Student: The target is an ASCH domain-containing protein from an unclassified Sporosarcina.

Target sequence: MKEAWVLQLKPEIAIKEYEGKVMYLSHREPVDHLTDDLQRATRYKDKQTQIDLFKRHEEFMRDKYGEDPICNFGWTNISKNFDFVEVEVAEVD

Starting binder: SREEEIEELYRLVARSIKYFKSIDDVVEFIMEMSEMSEEEAREVAKLILRRLREAGYKEYASIFN

In silico complex, binder last:
């Protein structure tokens, strides 16, 4: 089994539509990037590397567009709303 | 590896795809986030955008109109 990281929506973030579910950030969900299916959650190999990439991505978008919509893709909002959780994944899947 | 780099770029573009208005914006993003040349970044941008269209982002991003 190989370790990976997923981003889990913090339990105190109450979203009525998802009440009672454990939600994860997922690039496979085009509308709101949230899934309750761990198999569809985005998996990251290294926590700190991913944090650094989220910060660089946020800076690029802010610099180029001048308007930061405070969207859920930037590190500022990801860190407020999600926790990194280490999970076991099968290497041969 | 280059494959892993492209996959990470794909994930980043996917989350912000609604804010990109043209492929040129995606190329600029890729060049900023990597060591790729404009030519390389354009090829990667084409690949990423095709994958996103196929993954259901067409209705949620103006870049596909």
């Amino acid at each position: 089994m190989k370790e990976a990281w997923v981003l889990q929506l913090k339990p105190e973030i109450a979203i009525k539509e998802y009440e009672g579910k454990v939600m994860y950030l997922s690039h496979r969900e085009p509308v709101d990037h949230l899934t309750d299916d761990l198999q569809r959650a985005t998996r990251y190999k290294d926590k700190q590397t991913q944090i650094d990439l989220f910060k660089r991505h946020e800076e690029f978008m802010r610099d180029k567009y001048g308007e930061d919509p405070i969207c859920n893709f930037g590190w500022t909002n990801i860190s407020k709303n999600f926790d990194f959780v280490e999970v076991e994944v099968a290497e041969v899947d | 590896s280059r494959e892993e780099e492209i996959e990470e770029l794909y994930r980043l573009v996917a989350r912000s795809i609604k804010y990109f208005k043209s492929i040129d914006d995606v190329v600029e993003f890729i060049m900023e986030m990597s060591e790729m040349s404009e030519e390389e970044a354009r090829e990667v941008a084409k690949l990423i955008l095709r994958r996103l269209r196929e993954a259901g982002y067409k209705e949620y991003a103006s870049i596909f109109n």

Tutor: Every structure and outcome here comes from computational prediction, not measurement.

Student: How would binding shift if the binder took on L12M+G56A?

Tutor: L12, in the binder's first helix, rests against target F54 and H57, while loop residue G56 grazes target P30. Predicted binding weakens sharply, so the starting design stays the baseline. No reliable bound arrangement emerges, and neither replacement can be singled out.

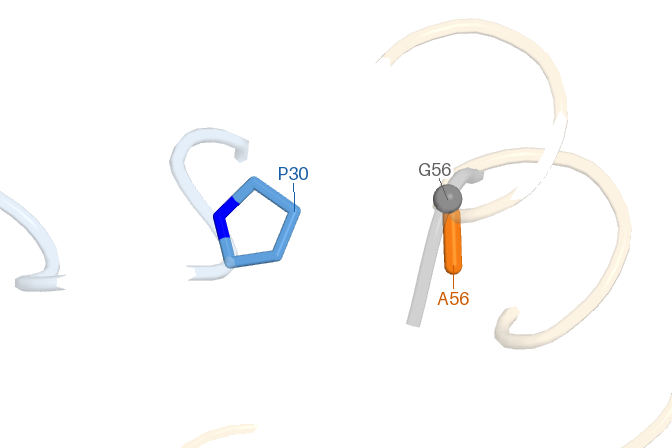
G56A overlaid on the earlier pose near target P30, with the old side chain gray, the new one orange and the target blue. Throughout, dashed lines are the polar contacts of just the one model drawn; some don't hold up in repeat predictions, and the text doesn't count them.

Student: Where does D25P belong: stronger binder, weaker binder, or no change?

Tutor: D25, in the binder's second helix, just brushes target Y65. The prediction is a much weaker binder, with no dependable placement on the target. Proline lacks a backbone amide hydrogen and may disturb the helix.

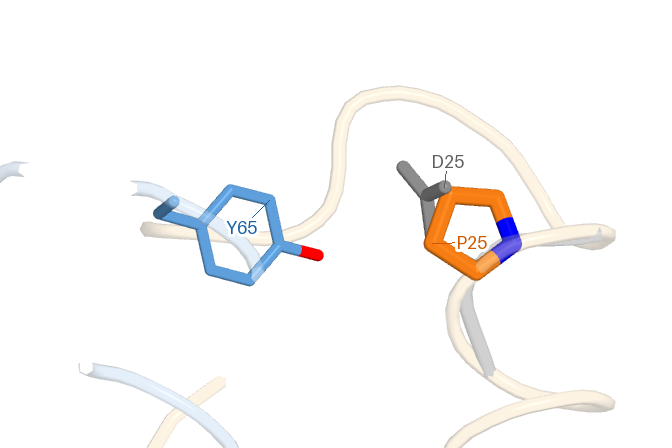
D25P overlaid on the earlier pose beside target Y65.

Student: Suppose R15I+M33E were introduced. What would happen?

Tutor: In the first helix, R15 lies against target F54 and F73 and hydrogen-bonds to the F73 backbone. In the second, M33 touches target R56 and H57. Binding is predicted to improve, making this the baseline. I15 nestles against target H27, H33 and F73, while E33 meets target L53 and forms a salt bridge with R56. Isoleucine plausibly suits those rings, and glutamate that positive charge, though this variant cannot separate their effects.

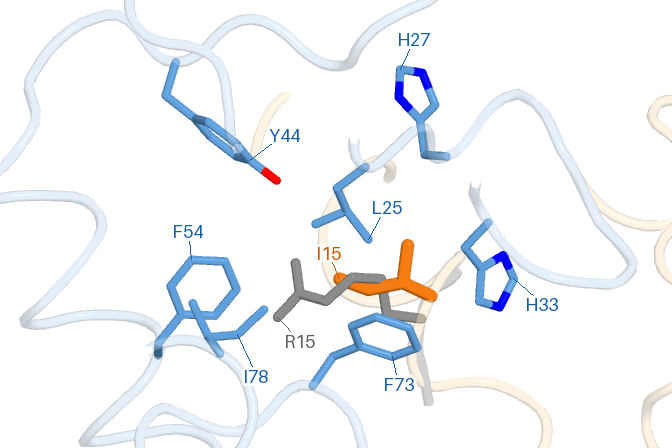
R15I among target H27, H33, F54 and F73.

Student: What's the verdict on K18R+E33R?

Tutor: K18, in the first helix, hardly reaches target V31, and E33 pairs with target R56. Unfavorable: much weaker predicted binding. R18 and R33 hydrogen-bond to the target backbone at V31 and R56 respectively, but the salt bridge disappears and binder I15 leaves target F73. Placing a positive charge beside R56 may contribute.

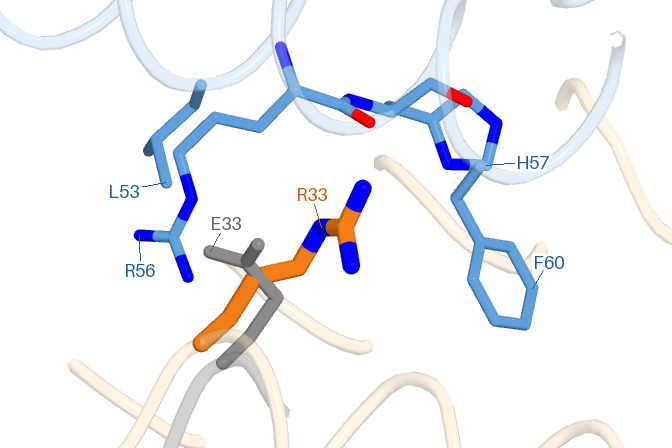
E33R with target L53, R56, H57 and F60.

Student: Should I worry that K58E might wreck binding?

Tutor: K58 sits in a binder loop with no lasting target contact. No, the prediction is stronger binding, and E58 joins the baseline. It makes no steady contact either, so contacts don't explain the gain. A longer-range charge effect is one possibility.

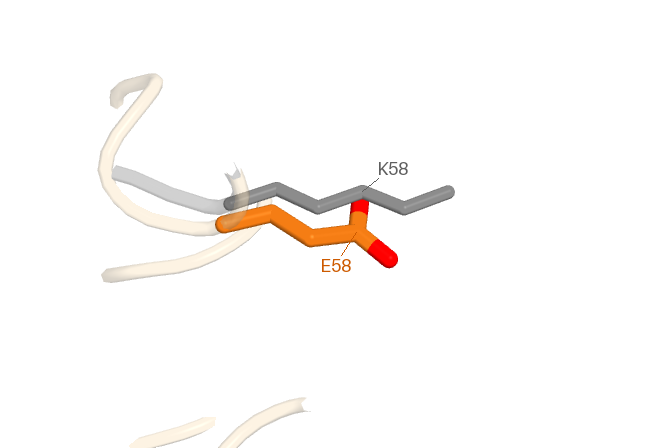
K58E, with no target residue close enough to draw.

Student: Is L12H+Y19F bad news for binding?

Tutor: L12 now touches target L53, F54 and H57, and Y19, on the same helix, touches target C71 and N72. Yes, predicted binding falls. H12 keeps those neighbors and hydrogen-bonds to H57, while binder S16 loses its own bond to H57. F19 adds target M61 and F73. Extra contacts need not mean a better design.

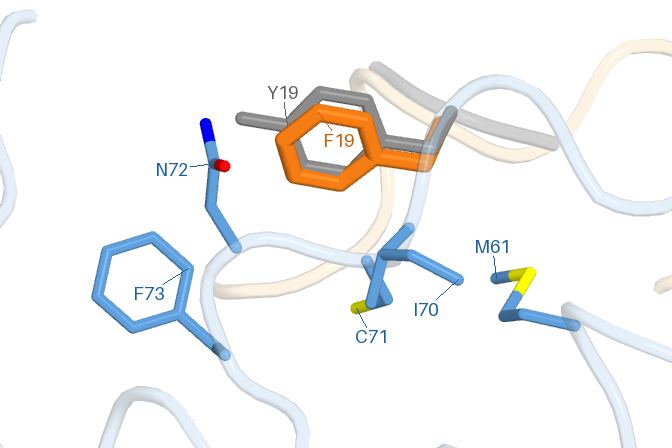
Y19F beside target M61, C71, N72 and F73.

Student: How would binding shift with L12H+E32A?

Tutor: L12 has those same three partners, and E32, in the second helix, leans on target F60. Binding is expected to weaken greatly. H12 again bonds to target H57, A32 has no stable partner, and binder I15 and Y19 lose target F73 and C71 respectively. Alanine may be too short to cover F60.

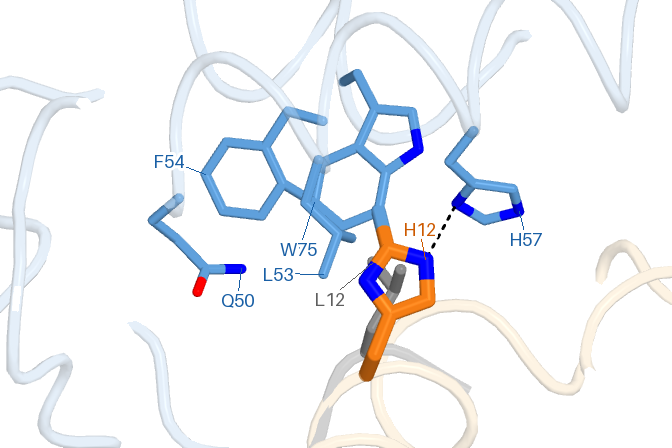
L12H amid target L53, F54, H57 and W75.

Student: Stronger, weaker or unchanged for Y19M+F29I?

Tutor: Y19 meets target C71 and N72, and F29, in the second helix, meets target H57 and F60. Much weaker, by prediction. I29 retains both partners, but M19 moves to target M61 and Y65. Binder I15 loses target H33 and F73, and binder F20 loses target F60, suggesting that the pair unsettles packing more widely.

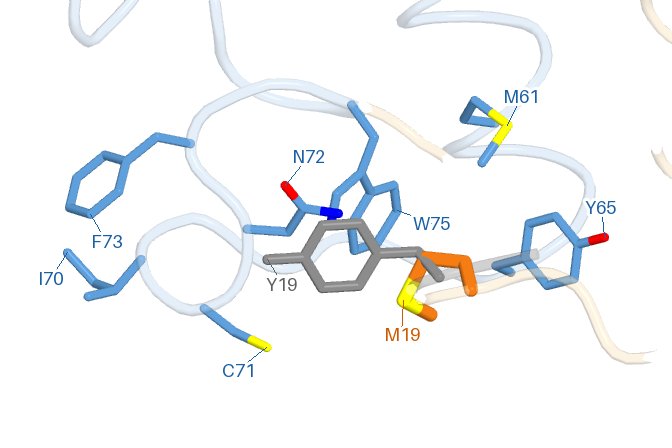
Y19M with target M61, Y65, C71 and N72.

Student: Suppose L12H came alone. What then?

Tutor: L12 sits against target L53, F54 and H57. Modelled binding weakens. H12 gains its hydrogen bond to H57, but binder S16 loses its own, and binder R11 loses one to the target's R43 backbone. This largely nonpolar patch probably prefers leucine to a polar ring competing for H57. The steeper fall with L12H+E32A suggests E32A carries its own cost there.

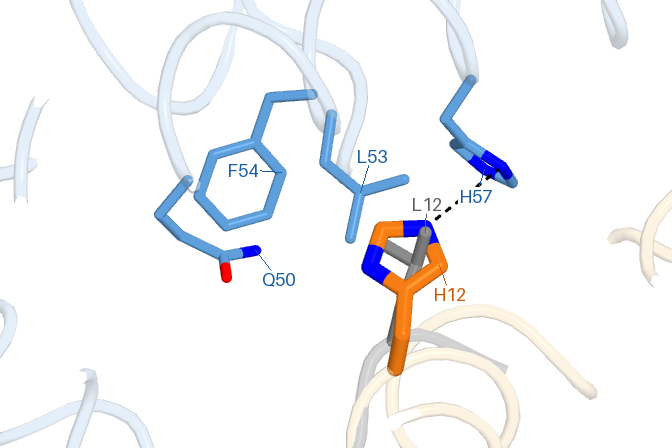
L12H near target Q50, L53, F54 and H57.

Student: What's the binding verdict on A55I?

Tutor: A55, in the third helix, skims target P30. Indifferent: no real predicted change, so the baseline keeps alanine. I55 only grazes target H27, R28 and P30, probably too lightly to matter.

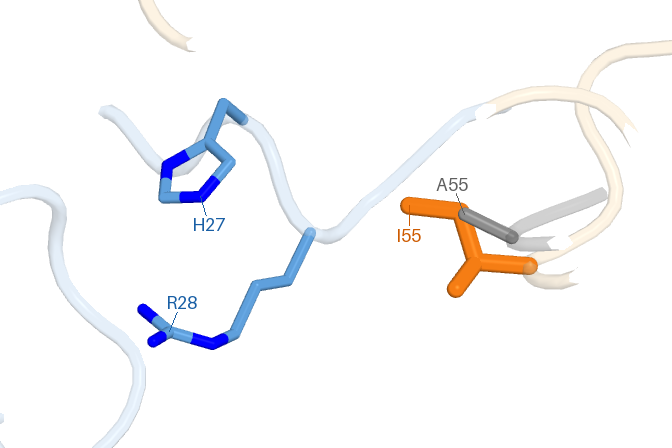
A55I near target H27 and R28.

Student: I'm worried Y19F alone might hurt. Should I be?

Tutor: Y19 rests on target C71 and N72. No, predicted binding is about the same, and the baseline retains tyrosine. F19 still touches N72, so the hydroxyl seems dispensable. That points to histidine as the liability in L12H+Y19F.

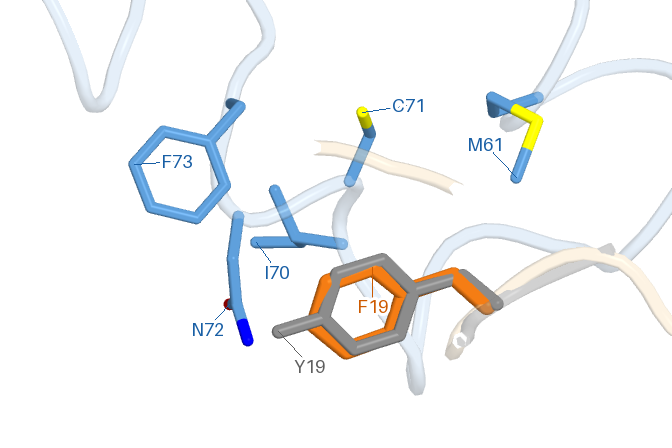
Y19F with target I70, C71, N72 and F73.

Student: Would I15Q+Y19V be bad news?

Tutor: I15 contacts target H27, H33 and F73, and Y19 contacts target C71 and N72. Yes, the predicted loss is large. Q15 keeps only H27, hydrogen-bonding to it, while V19 switches to target M61 and Y65. New backbone hydrogen bonds elsewhere apparently cannot make up for the lost packing, though either replacement could be responsible.

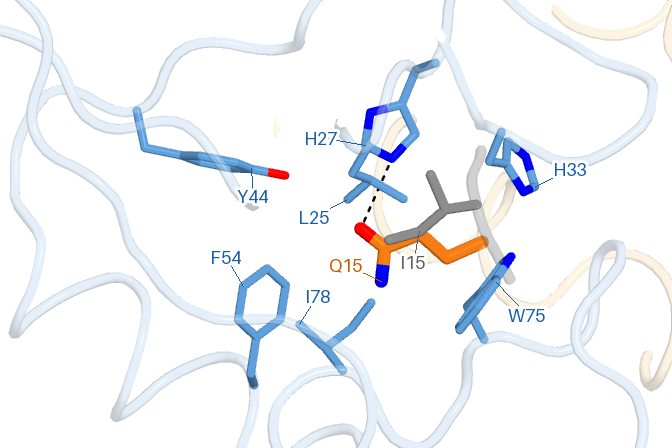
I15Q among target L25, H27, H33 and F54.

Student: How would binding respond to E33M?

Tutor: E33 touches target L53 and forms a salt bridge with R56. Restoring methionine is predicted to weaken binding. M33 lies against both residues but cannot pair charges, which suggests the salt bridge is what makes glutamate useful.

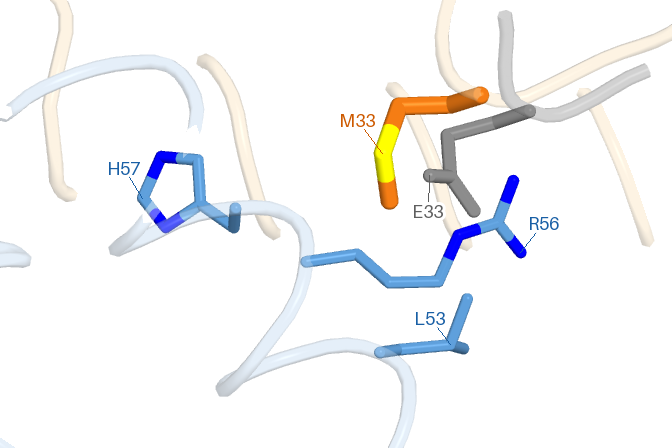
E33M beside target L53, R56 and H57.

Student: Which bin takes R11D: stronger, weaker or no change?

Tutor: R11, in the first helix, lies along target H27 and T42 and hydrogen-bonds to the R43 backbone. Weaker is the prediction. D11 keeps both neighbors and bonds to H27 instead. Short, acidic aspartate probably cannot replace arginine's reach as a hydrogen-bond donor.

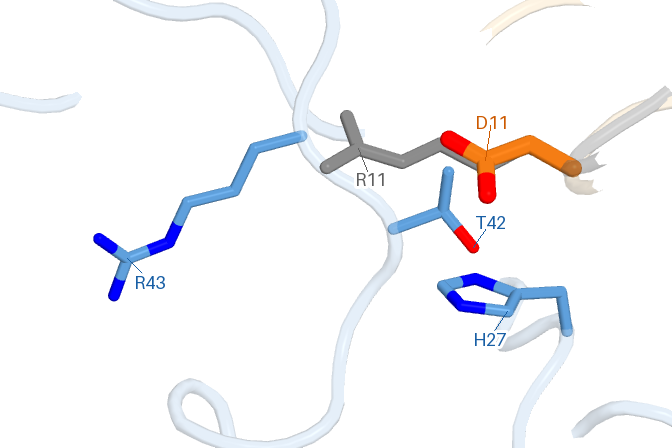
R11D with target H27, T42 and R43.

Student: Suppose the binder carried S16Y+F20L. What would follow?

Tutor: S16, in the first helix, hydrogen-bonds to target H57, and F20, in the following loop, covers target F60 and M61. Computed binding drops steeply. Y16 touches H57 and M61 without that bond, and L20 keeps only M61. Binder R11 loses target T42 and R43, so added bulk at position 16 may displace the helix, although F20L could matter too.

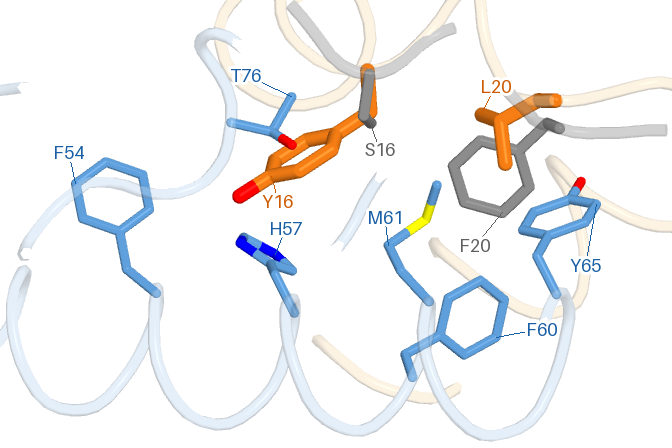
S16Y+F20L among target F54, H57, F60 and M61.

Student: What's the verdict on S16N+Y60F?

Tutor: S16 bonds to target H57, and binder loop residue Y60 rests on target P30 and V31. Unfavorable: far weaker predicted binding. The new phenylalanine keeps both partners, whereas N16 leaves H57 for target M61 and W75, bonding to the W75 backbone. That hints at position 16, without isolating it.

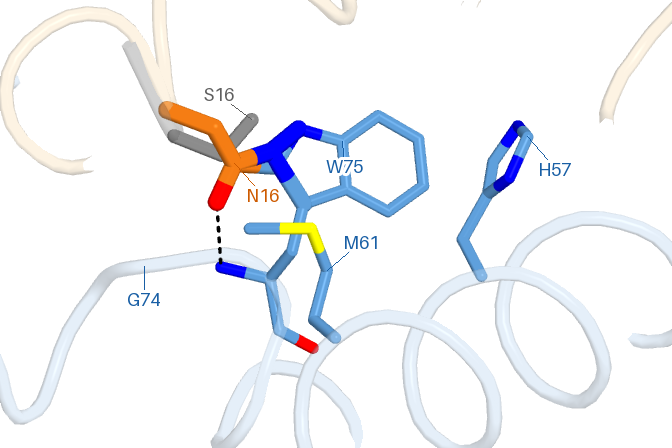
S16N near target H57, M61, G74 and W75.

Student: Should I fear for binding with L12F+E28L?

Tutor: L12 contacts target L53, F54 and H57. E28, in the second helix, touches target F60 and forms a salt bridge with K64. Yes, binding is predicted to worsen greatly. F12 trades L53 for target M61, and L28 loses the salt bridge, scarcely reaching either partner. Extra bulk, lost charge or both may be responsible.

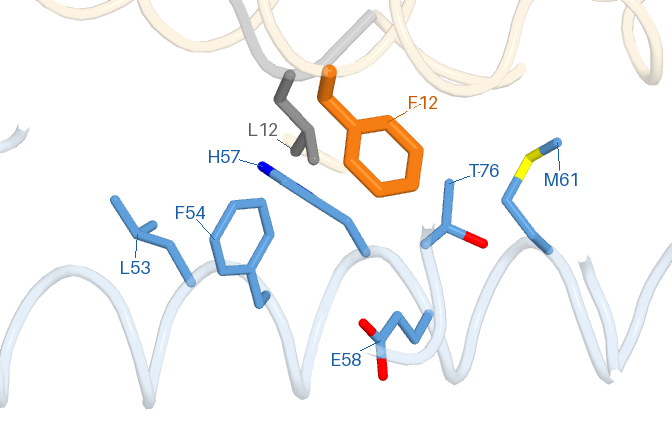
L12F amid target L53, F54, H57 and M61.

Student: Which design comes out best overall?

Tutor: The one carrying R15I+M33E+K58E, predicted to bind far better than the start, with a confidently modelled interface.

Final sequence: SREEEIEELYRLVAISIKYFKSIDDVVEFIMEESEMSEEEAREVAKLILRRLREAGYEEYASIFN

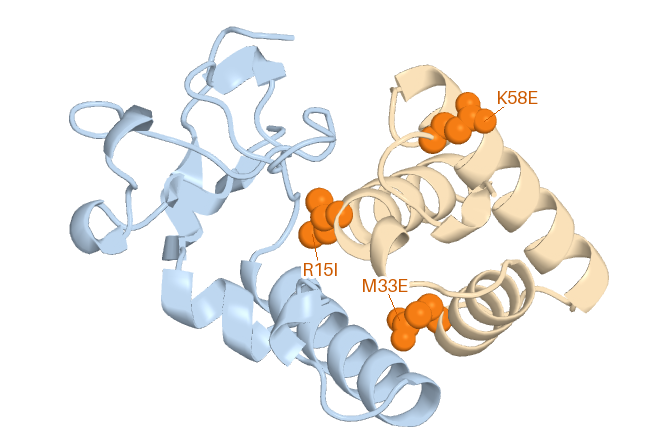
The final complex, with the target pale blue, the binder pale orange and the side chains from R15I+M33E+K58E as orange spheres.

Student: So what does this target want from a binder?

Tutor: On the binder's first helix, the predictions favor arginine at 11 reaching the target's R43 backbone, and leucine at 12 against target L53, F54 and H57. Position 19 accepts tyrosine or phenylalanine near target N72. Nonpolar I15 among target H27, H33 and F73, and small S16 bonding to target H57, also look favored, though that evidence comes from paired replacements.

Further along, the best design surrounds target F60 with binder F20, F29 and E32, and sets acids opposite target bases: D25 and E28 at K64, and E33 at R56. Glutamate also beats lysine at binder position 58, without steady contact.

The predictions argue against histidine at binder position 12, aspartate at 11, proline at 25 and giving up the acid at 33. More tentatively, they discourage enlarging 16, removing the ring at 19, or gaining a hydrogen bond at the expense of existing packing.